Scientist: This site mixes exposed hydrophobic side chains with acidic and basic ones, across strands and loops. How does a nanobody cover the greasy parts without stranding a charge? The target is a Caulobacter MmcQ/YjbR family DNA-binding protein.

Target: MTPEAFRKLVLSFPRAREREVLGTREYRVRDRAFATWGWPQDGWITVKVPASEQEAFIRRYAACQSIPGRPGVMRLYLADVEENDIRPVVDAAWKLAVALD

Starting nanobody: EVQLVESGGGLVQPGGSLRLSCAASGSTISDYTLAWYRQAPGKGRELVAGISPLGSTKYADSVKGRFTISRDNAKNTLYLQMNSLRPEDTAVYYCAFSRLSLGVRPSEVYWGQGTLVTVSS

In silico complex, binder last:
Amino acid sequence: MTPEAFRKLVLSFPRAREREVLGTREYRVRDRAFATWGWPQDGWITVKVPASEQEAFIRRYAACQSIPGRPGVMRLYLADVEENDIRPVVDAAWKLAVALD
Amino acid sequence: EVQLVESGGGLVQPGGSLRLSCAASGSTISDYTLAWYRQAPGKGRELVAGISPLGSTKYADSVKGRFTISRDNAKNTLYLQMNSLRPEDTAVYYCAFSRLSLGVRPSEVYWGQGTLVTVSS
């Protein structure tokens, strides 16, 4: 999916806000960031889900990759995913951010 | 906790070159997004160049082909090579570092104190 489609998807979640941090687009609810675009470089996204759910996402979606030393954080190359594949991951990330709020 | 010290600024004639350095302490920079910004008198800070954790670079259109951003993770240092300098490049140059932070709080940006570059004949 495109960066523009990803941005629209993430911002469709209640209270989601965008912030630019040195060329990375950070998506957060209040002060809790749950997703990014542009890390570790352009074309990549990151999401933070409950650590207990992370392995299930990796098994279901081949595009999901873990990041060493960051439990619950996954990265995906955005061009390799479709909206229907990424929406459940973004939803889990948003729910975690709202629950911790 | 991360502290940044810029160096390498100075007075240079048009067409000259300078190399800026930004030494980091308090954390290793390998997973940071790194950038150079500049601020000319009476203007806001503008992005000059950025480098991602995996080495992808970005440049302001005004500096493309003249400036090169690079990093040395072993020396914990960011560089900016500035060639073919012009009077409009006169500014205070700042390094900026940000590491991704998710779940607890938004990512923080660390700024250096700046180094002055003056391009004048």

Colleague: All structures and outcomes here are computed from modeled interfaces, never measured. Numbering runs sequentially along each chain, not by an antibody scheme. Initially, the binder's CDR1 reaches target L22 and R70, CDR2 meets the loop from W39 to D42, and CDR3 lies across the strands.

Scientist: The starting design is our template, replaced whenever a round beats it. What does L102G in CDR3 do?

Colleague: It ranks worse. The leucine packs against target A33, F34, A35 and K48, whereas glycine keeps no steady contact. The pose shifts and binder K58 loses its salt bridge to target D42, suggesting that this side chain anchors the loop.

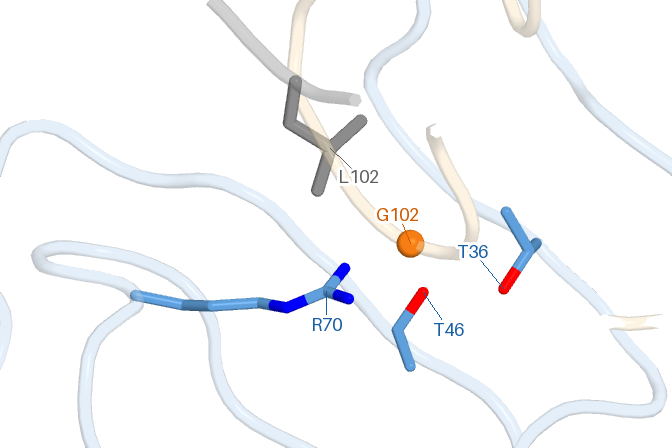
L102G near target T36, T46 and R70, with the old binder laid onto the new pose (old side chain gray, new orange, target blue). Only one of the repeated predictions is pictured each time, with dashes for its possible hydrogen bonds; some don't hold up in repeat predictions, and the text doesn't count them.

Scientist: And L54Y in CDR2 with S107L in CDR3?

Colleague: The pair underperforms badly in silico. In the template, L54 rests on target P40 and Q41, while S107 hydrogen-bonds with R19 and E26. The variant has no reliable pose, so I can't trace the damage to either swap.

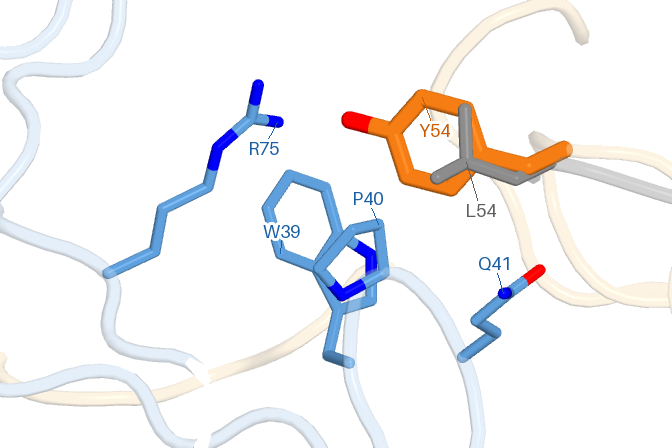
L54Y laid onto the earlier design's pose, near target W39, P40, Q41 and R75.

Scientist: What about S107I alone?

Colleague: That comes out behind in the prediction. Isoleucine leans against target E26, but the hydrogen bonds to E26 and R19 disappear. This charged patch probably prefers a small hydroxyl to a branched hydrocarbon.

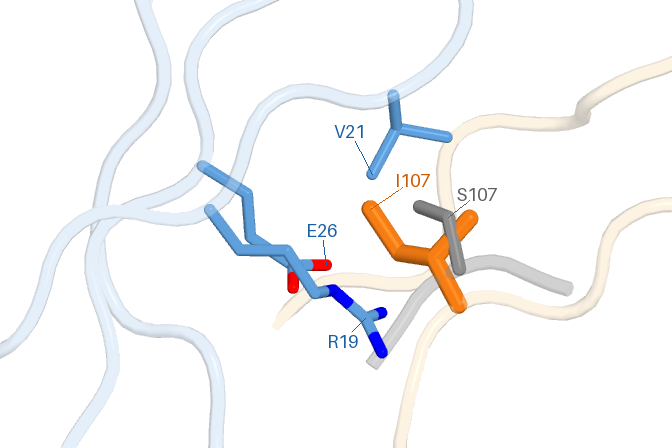
S107I beside target R19, V21 and E26.

Scientist: Suppose CDR3 takes S98G and G103L together.

Colleague: They are predicted to impair binding. Position 98 nearly loses target L22, and position 103 trades its backbone hydrogen bond with target A33 for a graze of K48. Binder D31 also loses its salt bridge to target R70. Either swap could be responsible.

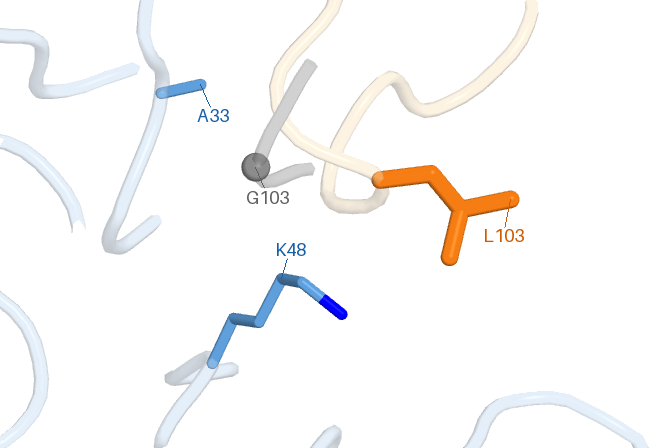
G103L with target A33 and K48.

Scientist: How does D31S in CDR1 fare?

Colleague: It ranks worse. Aspartate pairs with target R70, while neutral serine only brushes W39. Contacts gained elsewhere with target L22 and G23 apparently don't repay the lost charge pair.

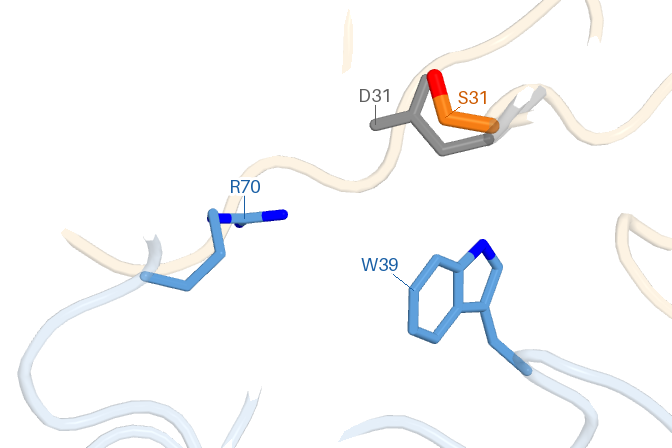
D31S near target W39 and R70.

Scientist: Does V104Y in CDR3 change anything?

Colleague: It ranks about level, so the template stays. Valine hardly reaches target D31 and R32, whereas tyrosine lies against the target's R32, L96 and L100. Meanwhile the binder's own L100 leaves target T46, so gains and losses may cancel.

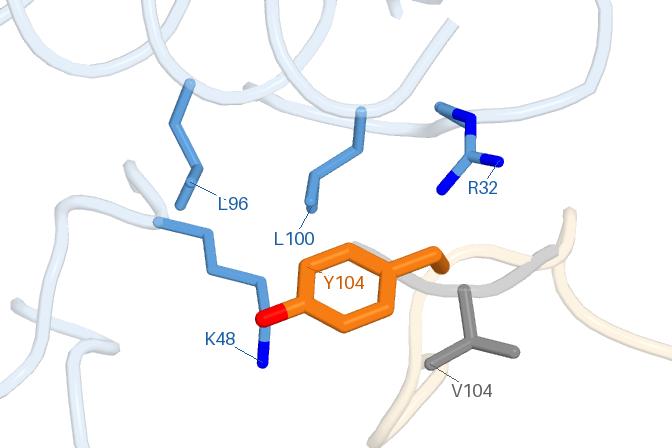
V104Y among target R32, K48, L96 and L100.

Scientist: What happens with S52K in CDR2?

Colleague: It outperforms the template in silico and replaces it. Serine hydrogen-bonds to the backbone of target P40. Lysine instead reaches the backbones of G23 and G38, keeps contact with Q41, and takes over the D42 salt bridge from binder K58. Its long, positively tipped chain seems suited to linking these two target loops.

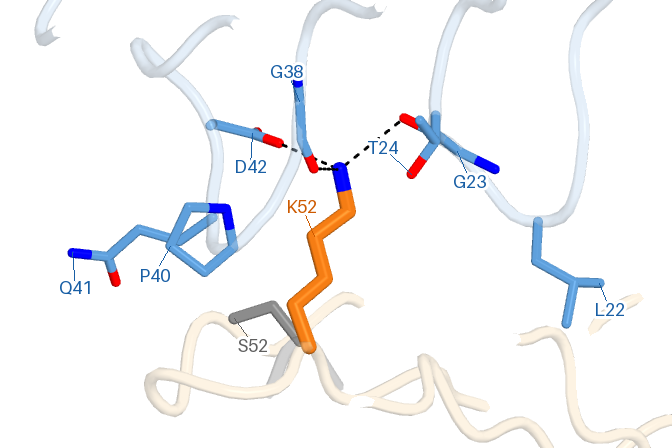
S52K amid target G23, G38, P40, Q41 and D42.

Scientist: With K52 in place, how about D31E in CDR1 and A96I at the base of CDR3?

Colleague: Together they rank worse. Glutamate keeps the salt bridge to target R70 but lacks the backbone hydrogen bond to W39 that D31 makes in this template. Isoleucine, like alanine, only skims target L22. The extra bulk adds no evident packing, though neither swap is isolated.

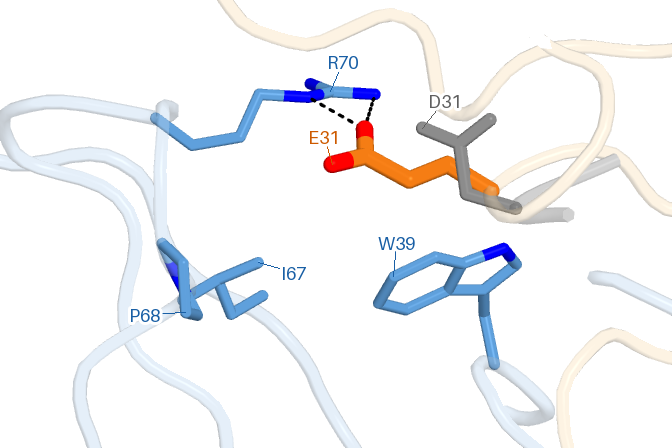
D31E near target W39, I67, P68 and R70.

Scientist: And K52P in CDR2?

Colleague: It falls far behind in the prediction, with no trustworthy pose. Proline has no charge for target D42 and cannot donate hydrogen bonds to G23 or G38. Its ring may also distort CDR2.

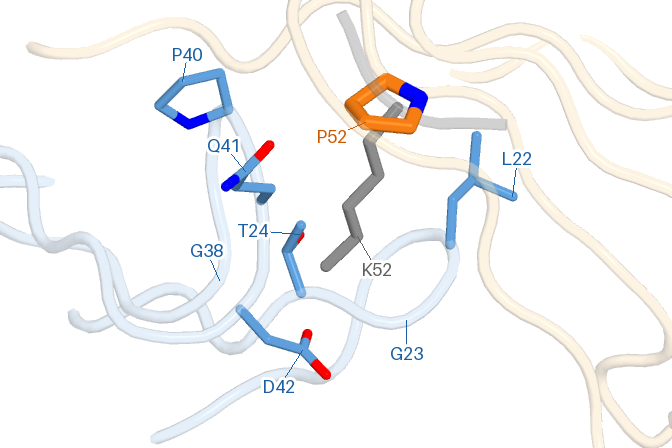
K52P with target G23, G38, Q41 and D42.

Scientist: What does L102M do in CDR3?

Colleague: Predicted binding is essentially unchanged, so leucine stays. Methionine keeps leucine's contacts with target A33, F34, A35, K48 and V73, and extends to T46 and V47. The contacts don't explain why that wider reach earns nothing.

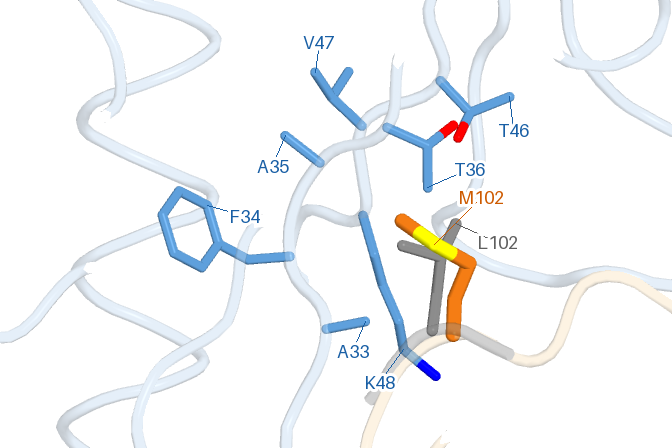
L102M against target A33, F34, A35, T46, V47 and K48.

Scientist: Next, K52S in CDR2 with G103L in CDR3?

Colleague: That combination ranks far worse. Serine returns to target P40, giving up lysine's links to G23, G38 and D42. Leucine keeps the backbone bond to target A33 this time, and meets target R32, K48, L96 and A97. The earlier S52K result suggests that losing lysine costs something, but leucine's share is unclear.

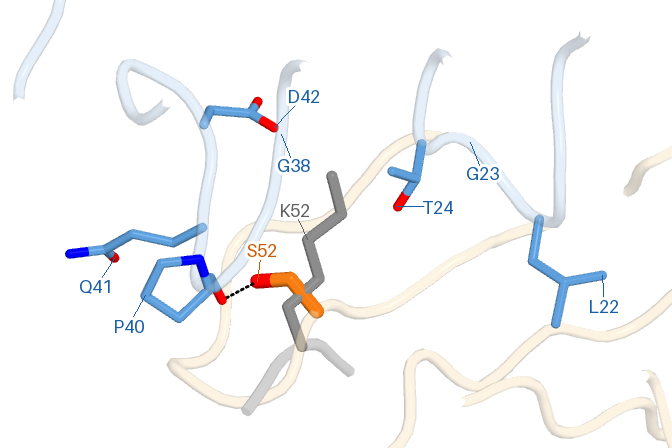
K52S near target G23, G38, P40, Q41 and D42.

Scientist: How does L100Y in CDR3 turn out?

Colleague: It is predicted to impair binding severely. Leucine nestles against target T36, W39 and R70, with a backbone hydrogen bond to R70. Tyrosine retains only a faint touch on R70, perhaps because its ring doesn't fit the hollow.

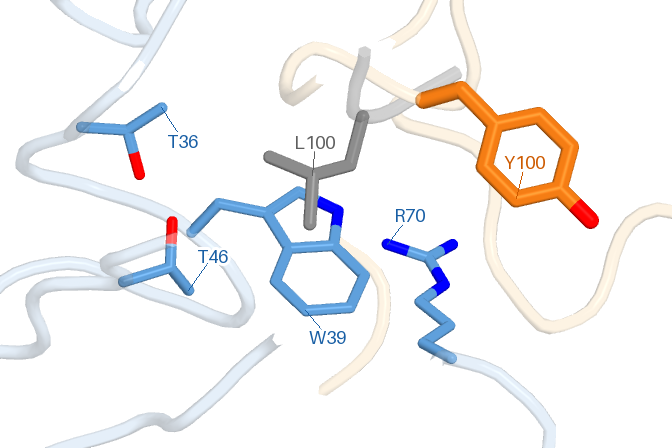
L100Y with target T36, W39, T46 and R70.

Scientist: What about T33R and L34M, both in CDR1?

Colleague: They come out ahead in the prediction, and both enter the template. Threonine touches only target L22, while arginine stretches along V21, L22, T24 and W39 and forms a salt bridge with E26. Position 34 goes from no steady contact to grazing L22. Arginine's combination of packing and charge looks the likelier cause, but the swaps aren't separated.

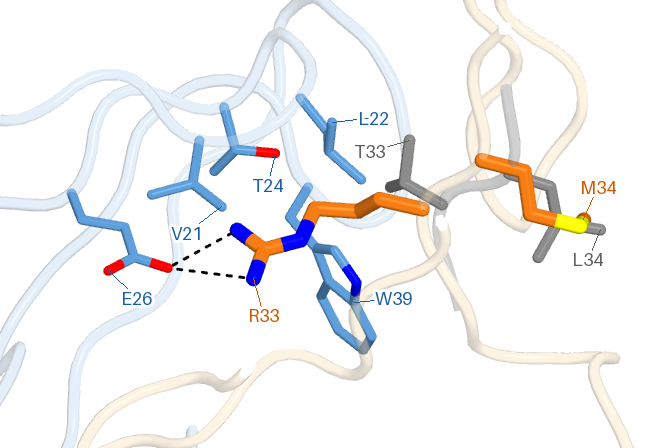
T33R and L34M with target V21, L22, T24, E26 and W39.

Scientist: On that template, what does S56H in CDR2 give?

Colleague: It underperforms in silico. Serine contacts target Q41 and D42, hydrogen-bonding to the D42 backbone, while histidine keeps only Q41. Binder L54 also loses its backbone bond to target P40. Although binder K58 regains D42, the ring seems to disturb the close fit between these loops.

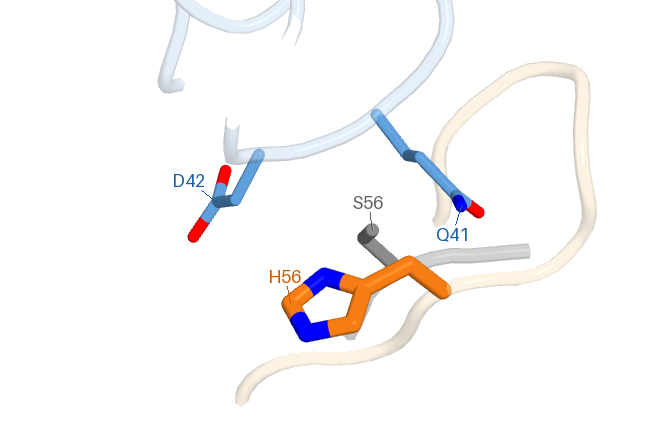
S56H beside target Q41 and D42.

Scientist: And S98I in CDR3?

Colleague: It ranks much worse. Serine sits against target L22, which might seem to invite a hydrophobic partner, yet isoleucine yields no dependable pose. Crowding is plausible, though there are no contacts to confirm it.

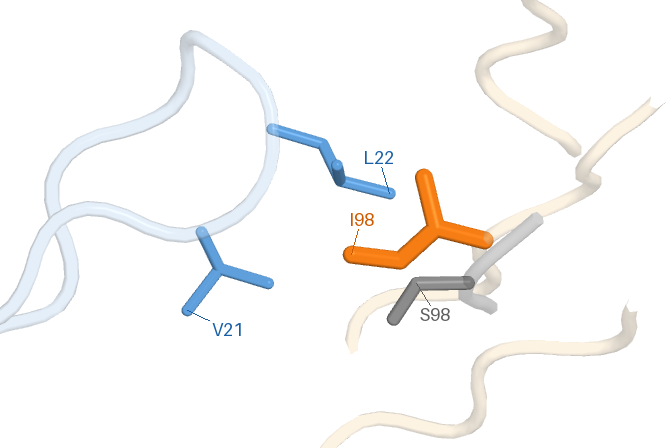
S98I near target V21 and L22.

Scientist: Take P53D in CDR2 with L100I in CDR3.

Colleague: The prediction puts them far behind. Aspartate keeps target W39 but loses proline's contact with P40. Isoleucine holds W39 and the backbone bond to R70, yet lets go of E26 and T36. Binder L54 and S56 lose their hydrogen bonds too. Both loops fit less closely, so blame can't be assigned.

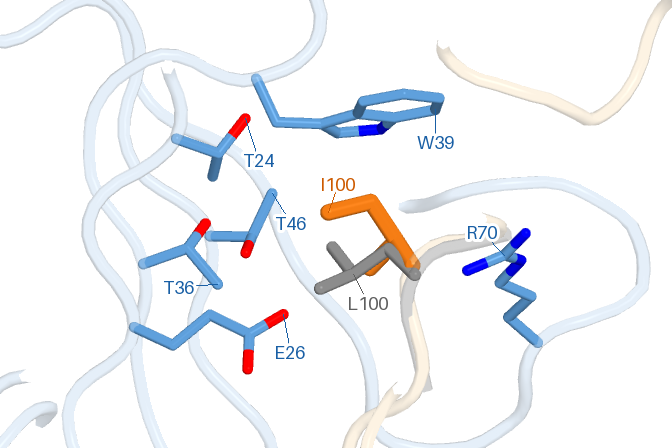
L100I among target E26, T36, W39 and R70.

Scientist: What does P53A do by itself?

Colleague: It underperforms by a wide margin in silico. Alanine stays on target P40, even gaining a backbone hydrogen bond, but leaves W39. Proline's ring probably both covers the tryptophan and holds CDR2 in shape.

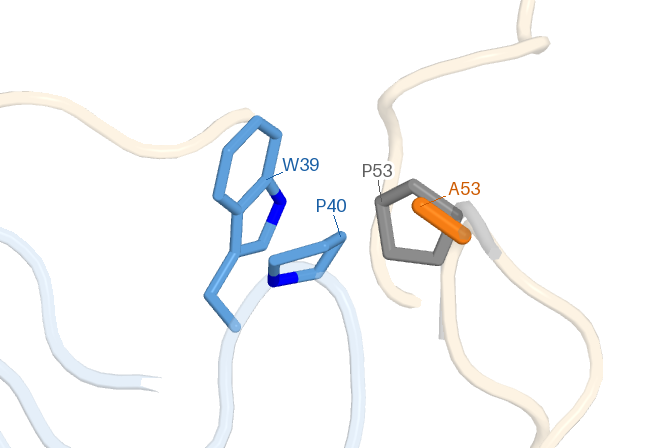
P53A next to target W39 and P40.

Scientist: And L102M again, now that CDR1 carries R33 and M34?

Colleague: Here it is predicted to improve binding, and it joins the template. Methionine again keeps leucine's contacts and adds target T46 and V47, but now also reaches T36 and gains a backbone hydrogen bond to K48. The CDR1 changes may let it settle differently, so a neutral swap can merit another look in a new background.

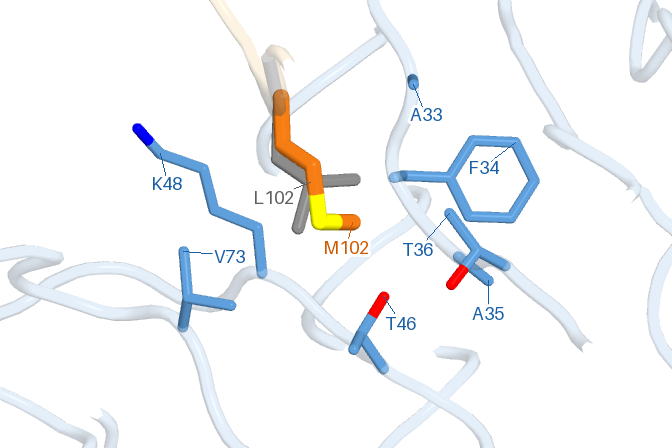
L102M against target A33, F34, A35, T36, T46, K48 and V73.

Scientist: How about S101Y in CDR3?

Colleague: It ranks worse. Serine and tyrosine alike make only glancing contact with target A33, so the contacts offer no explanation.

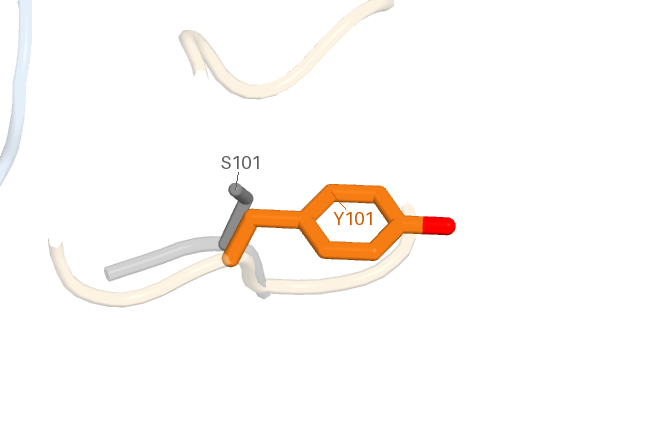
S101Y, with no target residue close enough to be drawn.

Scientist: Which design is best overall?

Colleague: The template carrying T33R, L34M, S52K and L102M. It ranks far better than the start, with a confidently predicted interface.

Final nanobody: EVQLVESGGGLVQPGGSLRLSCAASGSTISDYRMAWYRQAPGKGRELVAGIKPLGSTKYADSVKGRFTISRDNAKNTLYLQMNSLRPEDTAVYYCAFSRLSMGVRPSEVYWGQGTLVTVSS

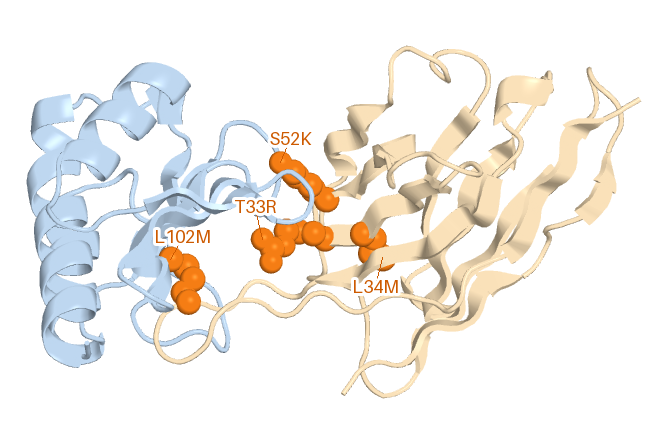
The final complex, with the target pale blue, the binder pale orange and side chains that differ from the start as orange spheres.

Scientist: So what does this target want from a binder?

Colleague: The predictions favor long, positive side chains reaching its acids: binder K52 for target D42, and probably R33 for E26. They also favor binder D31 opposite target R70, and small hydroxyls at 56 and 107 for hydrogen bonds to D42 and E26.

For packing, they favor binder P53 over target W39 and P40, leucine at 100 against T36 and W39, and a flexible hydrophobic residue at 102 across the strands, with methionine ahead in the final background. Binder S98 and framework Y37 remain against target L22.

They disfavor proline at 52, glycine at 102, isoleucine at 98 or 107, and rings at 56, 100 or 101. Both variants with leucine at 103 also fall behind, though that swap is never alone. Added bulk seems to pay only where it fits and preserves the surrounding hydrogen bonds and charge pairs.